# Side-chain replacements in a nanobody against a bacterial nucleotidyltransferase domain

The starting design is a 116-residue nanobody (VHH) set against a largely helical surface of its target, a bacterial polymerase beta nucleotidyltransferase domain-containing protein. All structures here are predicted, and each reported effect rests on a computed assessment of the interface, not on measurement.

Target sequence: MKLGFKSIQEILSKHPQVLFSYLFGSFAKGKTHAASDLDIGVYVSENNEVKREALLDSIYNDLVKSKLPASLDLVDLRKLPSHVSYEIVAKGQILMCRDEKERIEFSCRVLREYFDMEYYRQRYYKKMMDRIEGGRFGHL

Starting nanobody sequence: QVQLQESGGGLVQAGGSLRLSCAASGNTSSIGTMGWYRQAPGKEREFVAGILNTITVYADSVKGRFTISRDNAKNTVYLQMNSLKPEDTAVYYCAATLRDDGITYWGQGTQVTVSS

Folding the sequences together gives this model.
């Protein structure tokens, strides 16, 4: 049981469309300070983006009615940039999960995108460093 | 610092099998993700297979034929390559990404040649 998160886990579990949720950021790493946000990601079964926003608003309101240790930052796991999603999968903590198959599929998509991009990130940095060392910008 | 050493490459006939190994040394406790990439002559390096904890992912071209696995006690990742095709001919590179800062280390590569 994660220290101080039982009520958050219970609230998330009462939302039937929340398939799984992660704690990430400073609280997941145990390196909090006074300005730290409480970073929570949720994956909901709703495919319609507008309806998902309404669901997240409902979840947010329920969470802030409880006593939270910090300011809540609640995010939709289906709408994050790939590098943020990788941080969550690699370093985050599962708060709850009712659909393990969907969670594993999400993790596979995130990891596949991360692995695909890793080589191109390296090439981009090399091109940028070559331009800096050459003393010119915009030259290929 | 992490060092990676691939082994197990070589020449094999189409339909055959090879098992690649990648042994990690140095600060291995900080490794999160490990994977295999390959680069054929005249082509860009491409993703083959990756592993984080128990989650494995594969490129479409190798799904069902290749299996990635990891022995944490030996800090080693393996790539079992079955039903090899001439198209699998490439230099295979091991990669390891550190959990905390996301820095990726690469091996020197091992040649796999599949003859028809």
């Amino acid at each position: 049981m994660k220290l101080g998160f039982k009520s958050i886990q219970e609230i998330l579990s009462k939302h039937p469309q929340v398939l799984f949720s992660y704690l990430f950021g400073s609280f997941a790493k145990g390196k909090t300070h006074a300005a730290s946000d409480l970073d929570i990601g949720v994956y909901v079964s709703e495919n319609n983006e507008v309806k998902r926003e309404a669901l997240l608003d409902s979840i947010y309101n329920d969470l802030v009615k409880s006593k939270l240790p910090a300011s809540l930052d609640l995010v939709d796991l289906r709408k994050l940039p790939s590098h943020v999603s990788y941080e969550i999968v690699a370093k985050g903590q599962i708060l709850m999960c009712r659909d393990e198959k969907e969670r594993i599929e999400f993790s596979c998509r995130v990891l596949r995108e991360y692995f695909d991009m890793e080589y191109y990130r390296q090439r981009y940095y090399k091109k940028m460093m070559d331009r800096i060392e050459g003393g010119r910008f915009g030259h290929l | 610092q992490v060092q990676l050493q691939e082994s197990g490459g070589g020449l094999v006939q189409a339909g055959g099998s090879l098992r690649l190994s990648c042994a990690a040394s140095g600060n291995t406790s900080s490794i999160g993700t490990m994977g295999w990439y390959r680069q054929a002559p005249g082509k860009e390096r491409e993703f083959v297979a990756g592993i984080l904890n128990t989650i494995t992912v594969y490129a479409d071209s190798v799904k069902g034929r290749f299996t990635i696995s990891r022995d944490n006690a030996k800090n080693t990742v393996y790539l079992q390559m079955n039903s090899l095709k001439p198209e699998d001919t490439a230099v295979y590179y091991c990669a390891a990404t550190l959990r905390d800062d996301g820095i990726t280390y690469w091996g020197q590569g091992t040649q796999v040649t599949v003859s028809s």

Numbering is sequential along each chain, with no antibody scheme applied. In CDR2, L52, I55 and V57 cover a mostly nonpolar patch around target A90, C108 and L111. Binder T33, F47 and V57 surround target F115, whose backbone forms a hydrogen bond with framework Y37. CDR3 reaches target K91 and E118. Each variant is made from the best design so far, called the parent.

1. Under T33L and I55K, the predicted affinity moves sharply downward. The model finds no reliable placement for the variant. In the parent, T33 rests against target F115, and I55 lies among target I104, S107, C108 and L111. Burying a charged lysine there is probably costly, although the larger leucine at 33 may also interfere. The starting design remains the parent.

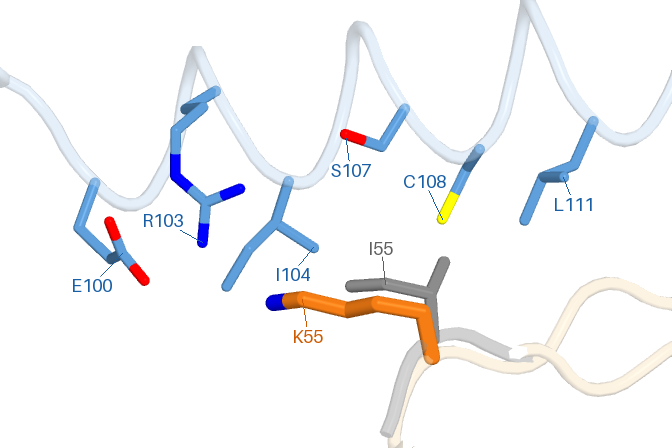
I55K overlaid on the parent's pose near target I104, C108 and L111, with the old side chain gray, the new one orange and target residues blue. Each close-up shows one of several predicted models, with close polar atoms joined by dashes; the text goes by what most predictions agree on, which may be fewer bonds.

2. After T97M, G102W and I103T, the modelled interface is plausibly about as stable as before. Binder T97 only grazes target Y114, whereas methionine lies against both Y114 and F115, and binder D100 gains a salt bridge to target K91. However, W102 merely brushes target R121, and position 103 stays out of steady contact. The replacements are not kept.

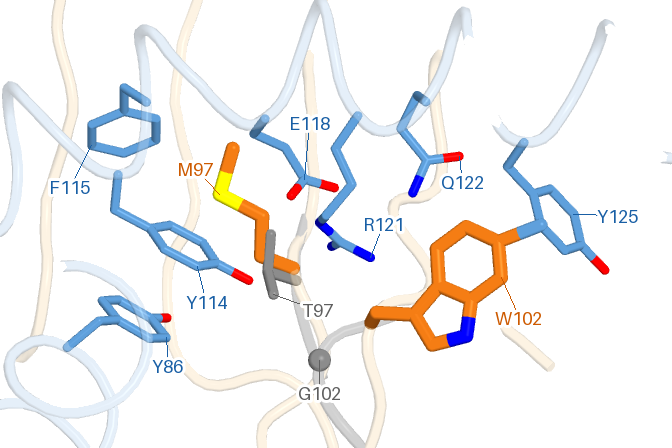
G102W and T97M near target Y114, F115 and R121, with the old binder overlaid on the new pose.

3. Combining G32L with G102W favors binding in the prediction. Neither glycine had a steady partner. Now L32 meets target A90 and K91, while W102 lies against target Y125 and forms a backbone hydrogen bond to target Q122. The added buried surface presumably outweighs the contacts binder I55 loses with target I104 and S107. This variant becomes the parent.

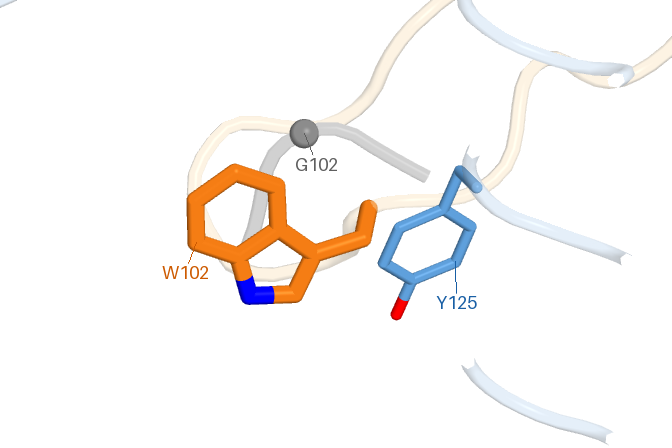
G102W beside target Y125, with the old binder overlaid on the new pose.

4. With R99Y and W102Y introduced, the expected affinity holds roughly steady. Y99 preserves the backbone hydrogen bond to target K91 and adds packing against that residue. Y102 gives up the tryptophan's contacts and only skims target E118 and Q122. A gain at one position may offset a loss at the other. The parent stays.

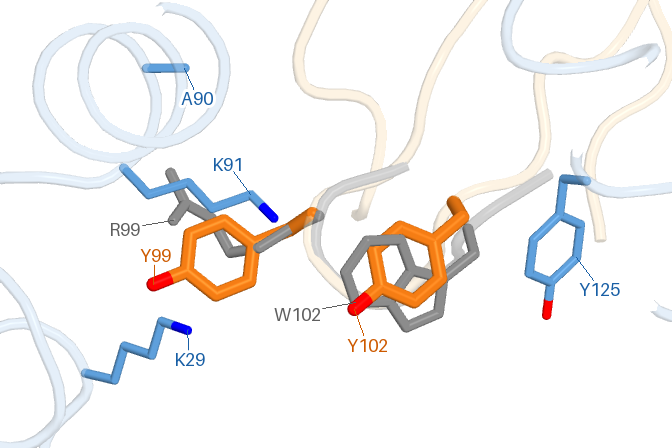
W102Y and R99Y, shown with target A90, K91 and Y125.

5. Under G50S and W102S, the computed affinity moves downward. Serine at 50 presses on target F115, which glycine hardly reached. S102 keeps the backbone bond to target Q122 but loses the packing on Y125, and binder L52 parts from target V89. Either the missing ring or crowding beside F115 could be responsible. Neither replacement is kept.

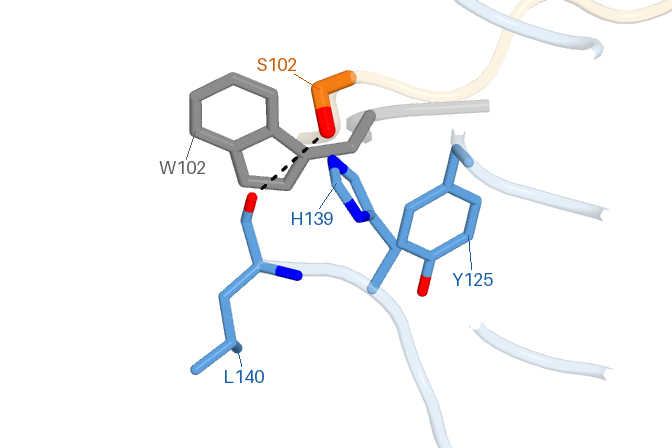
W102S, shown with target Y125, H139 and L140.

6. The modelled interface after N53R and T97M is plausibly more stable. N53 had no lasting contact, but the longer arginine donates hydrogen bonds to the backbone of target V89 and A90. M97 settles against target Y114 and F115, rings well suited to a flexible nonpolar chain, and binder T33 gains a hydrogen bond to target Y86. T97M brought no net gain in variant 2, so any benefit may depend on its companions. Both replacements enter the parent.

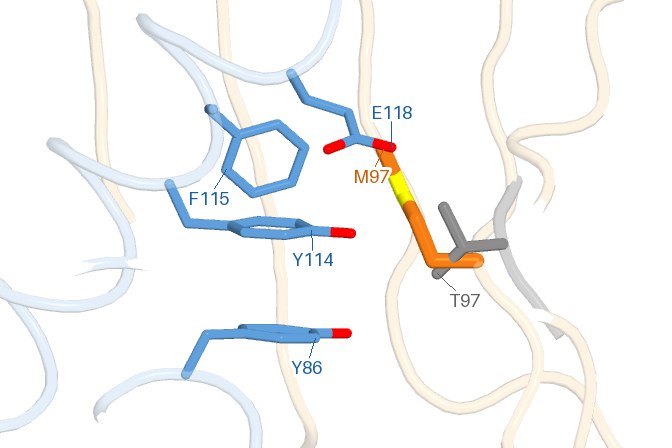
T97M among target Y86, Y114, F115 and E118.

7. The combination of L32M, G35D and R53F strongly disfavors predicted binding. No dependable pose emerges. Phenylalanine cannot supply the arginine's hydrogen bonds to target V89 and A90, and aspartate puts a charge where G35 just reached target F115. Either could be damaging, and the effect of methionine beside target A90 and K91 is unresolved. The parent stays.

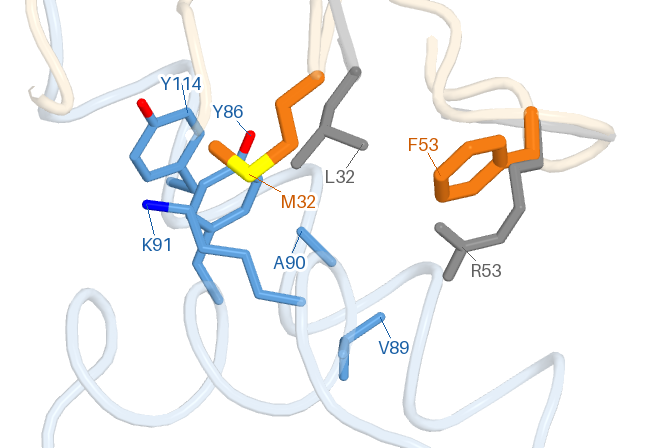
R53F and L32M overlaid on the parent's pose near target V89, A90 and K91.

8. With G50S and Y58F introduced, the predicted affinity falls. F58 retains the backbone hydrogen bond to target R112, which needs no hydroxyl. S50 again presses on target F115, and although binder M97 gains contact with target E118, binder Y37, L52 and I55 lose packing on target F115, V89 and C108, respectively. Variant 5 also carried G50S and declined, suggesting that even serine crowds this spot. The variant is dropped.

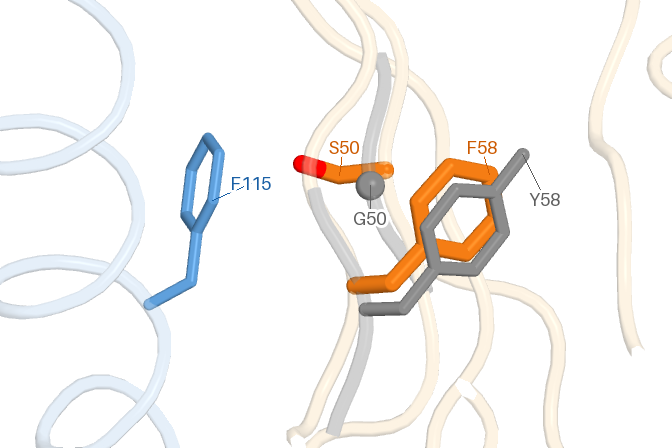
Y58F and G50S, shown with target F115.

9. Under G35D and I103K, the expected affinity moves steeply downward. The complex cannot be modelled with confidence. In the parent, G35 and I103 lie at the fringes of target F115 and Q122, respectively. Aspartate at 35, shared with variant 7, is the likelier cause, since a carboxylate is poorly accommodated against a phenyl ring. The parent is unchanged.

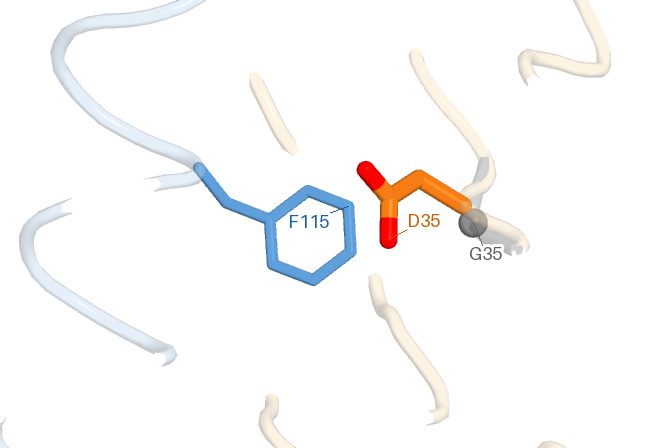
G35D overlaid on the parent's pose beside target F115.

10. After L32G, M97T and W102G, the computed interface is plausibly far less stable. These reversions strip away packing on target A90 and K91 at position 32, F115 at 97, and Y125 at 102. Binder F47, Y58 and D60 also lose their interactions with target R112, suggesting that the larger side chains collectively steady the whole pose. The parent keeps all three.

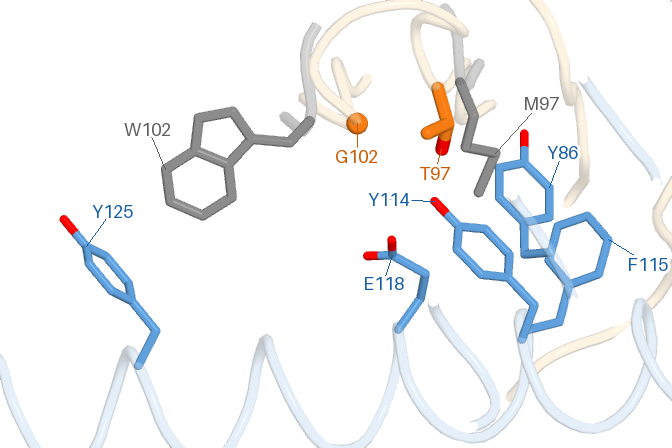
M97T and W102G, shown with target Y114, F115 and Y125.

11. Pairing T33G with T104V strongly disfavors binding in the model. Glycine forfeits the hydrogen bond to target Y86 and the packing on Y86 and F115. Valine, shaped like threonine but lacking its hydroxyl, still touches target E118 and Q122 but hydrogen-bonds to neither. New contacts from binder L52 and R53 evidently do not compensate. Both threonines stay.

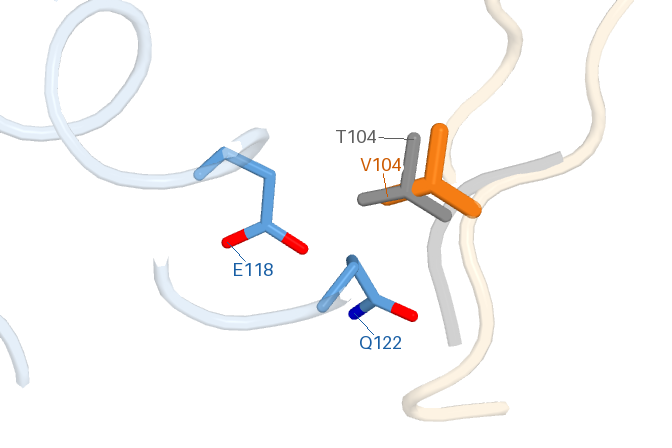
T104V beside target E118 and Q122.

12. With G50D, I55P and Y58W introduced, the predicted affinity falls steeply. No credible arrangement is found, so the causes can only be inferred. Aspartate brings bulk and charge toward target F115, proline may distort the loop over target S107 and C108, and tryptophan enlarges a residue whose backbone bonds to target R112. None is retained.

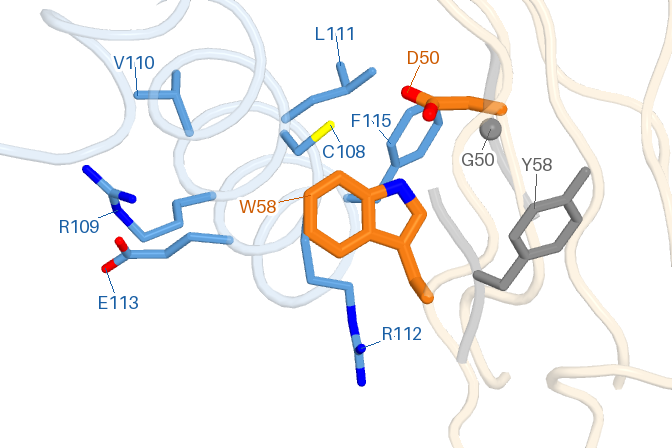
Y58W and G50D overlaid on the parent's pose near target R112 and F115.

13. Under L32F, I55K and R99K, the modelled affinity moves far downward. The variant has no well-defined pose. Lysine should be able to preserve the backbone bond from 99 to target K91, though phenylalanine may fit poorly beside target A90. The stronger suspect is I55K, which, as in variant 1, brings charge to the patch around target C108. The parent stays.

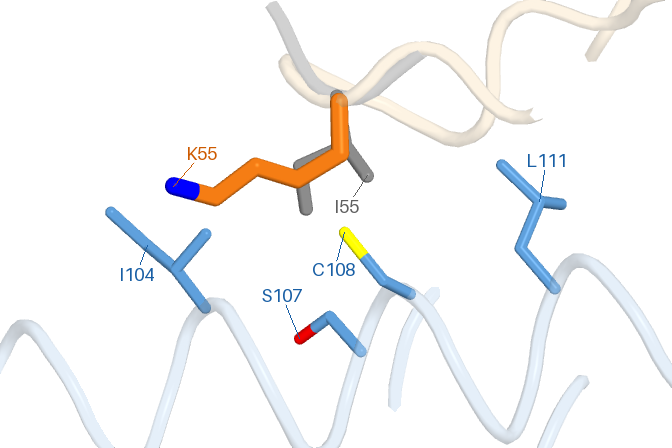
I55K overlaid on the parent's pose among target I104, S107, C108 and L111.

14. The predicted interface after A59E, L98G and R99G is plausibly more stable. E59, like the alanine, scarcely reaches target R112. The backbone bond to target K91 shifts from position 99 to 98, binder D100 forms a salt bridge with that lysine, and binder R53 packs against target A90. Glycines may let CDR3 settle more comfortably. Yet binder E44 and D60 lose salt bridges and L52 leaves target V89, so the contacts explain the gain only partly. This variant becomes the parent.

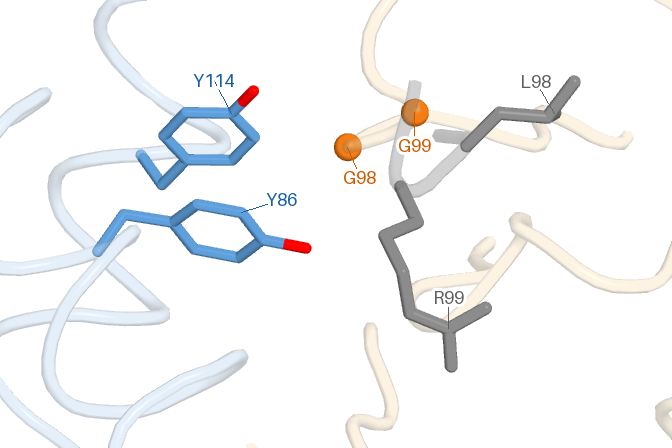
L98G and R99G near target Y86 and Y114, with the old binder overlaid on the new pose.

15. Introducing T33Q, V57I and G98E strongly disfavors computed binding. The model cannot place this variant reliably. Every replacement adds bulk at an existing contact: position 33 against target Y86 and F115, 57 amid target C108, L111, R112 and F115, and 98 beside target K91. Crowding is plausible, but its source is not isolated. The parent stays.

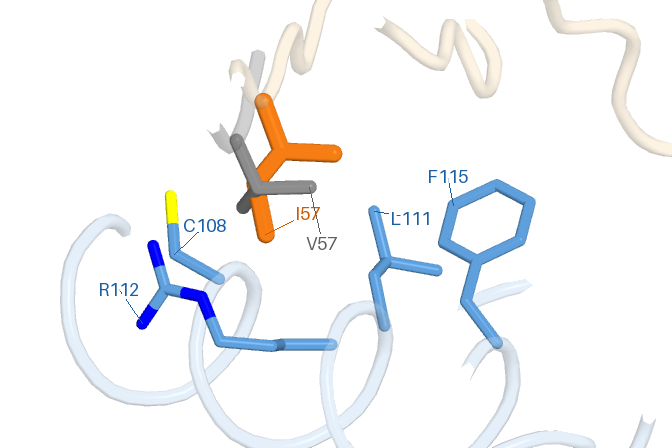
V57I among target C108, L111, R112 and F115.

16. With L52F, G98P and W102D introduced, the expected affinity falls sharply. F52 adds target V89 to its contacts with A90 and L111, but binder R53 loses its hold on V89 and A90. P98 loses the backbone bond to target K91, which binder G99 takes over. D102 abandons target Q122 and Y125 for a salt bridge with K91, close to the like charge of target E87. The new contacts apparently cannot repay these costs, and the variant is dropped.

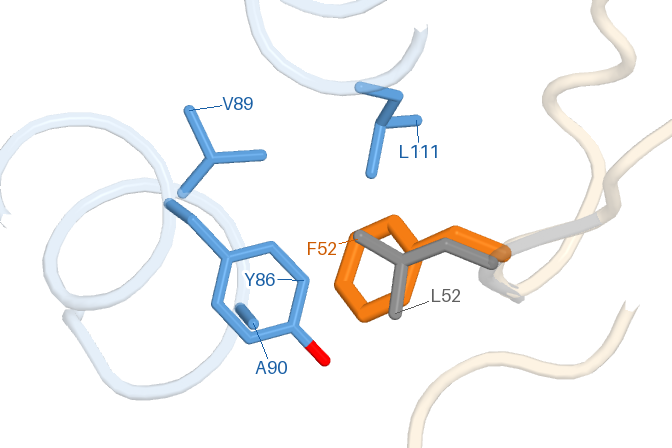
L52F among target Y86, V89, A90 and L111.

17. Under I55L and D100F, the predicted affinity barely moves. Leucine covers target S107, C108 and L111 just as isoleucine does. F100 loses the salt bridge to target K91 and finds no steady partner, while binder W102 gains contact with target H83 and Y124. The salt bridge thus appears dispensable in this setting. The parent is retained.

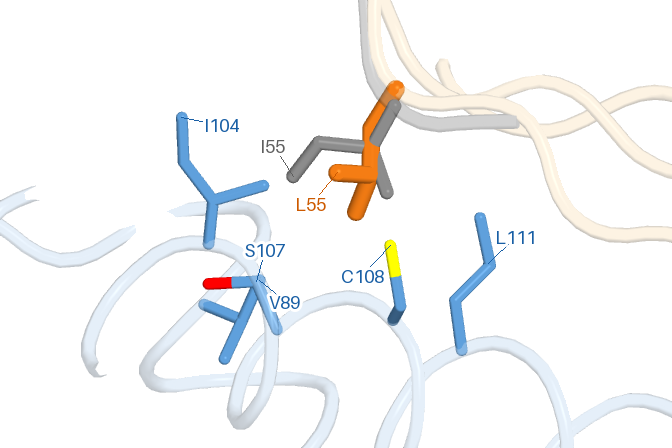
I55L, shown with target S107, C108 and L111.

The best design overall is variant 14, which carries G32L, N53R, A59E, T97M, L98G, R99G and G102W. Its interface is modelled confidently, and its predicted binding is far better than that of the starting design.

Final nanobody sequence: QVQLQESGGGLVQAGGSLRLSCAASGNTSSILTMGWYRQAPGKEREFVAGILRTITVYEDSVKGRFTISRDNAKNTVYLQMNSLKPEDTAVYYCAAMGGDDWITYWGQGTQVTVSS

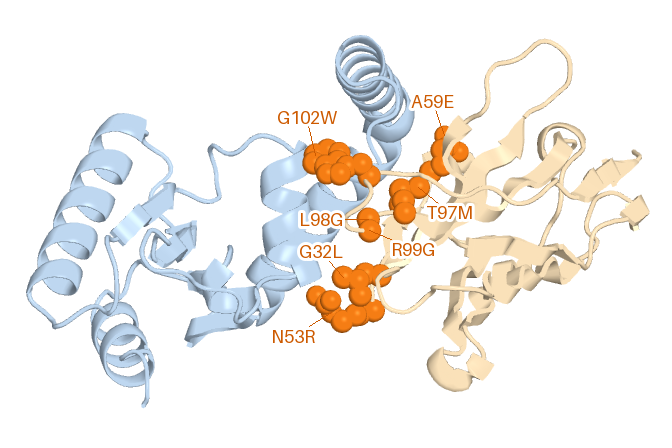
The final complex, with the target pale blue, the binder pale orange and side chains that differ from the start as orange spheres.

The predictions favor a binder that encloses target F115 and covers the neighboring nonpolar surface. Binder T33, Y37, F47, V57 and M97 surround that ring, with glycine at 35 and 50 apparently leaving it room. Position 55 suits isoleucine or leucine against target C108 and L111, while leucines at 32 and 52 cover target A90. A large aromatic residue at 102 can extend the interface to target Y125.

Around this core, the favored polar groups have definite partners: binder R53 with the backbone of target V89 and A90, T33 with target Y86, and T104 with target E118 and Q122. Target K91 is met by the CDR3 backbone, where glycines at 98 and 99 are well accommodated. Because replacements came in groups, these individual preferences are inferences. The predictions argue against charge at 35, 50 or 55, added bulk at 50, loss of the threonines at 33 and 104, and trading packed surface for a salt bridge.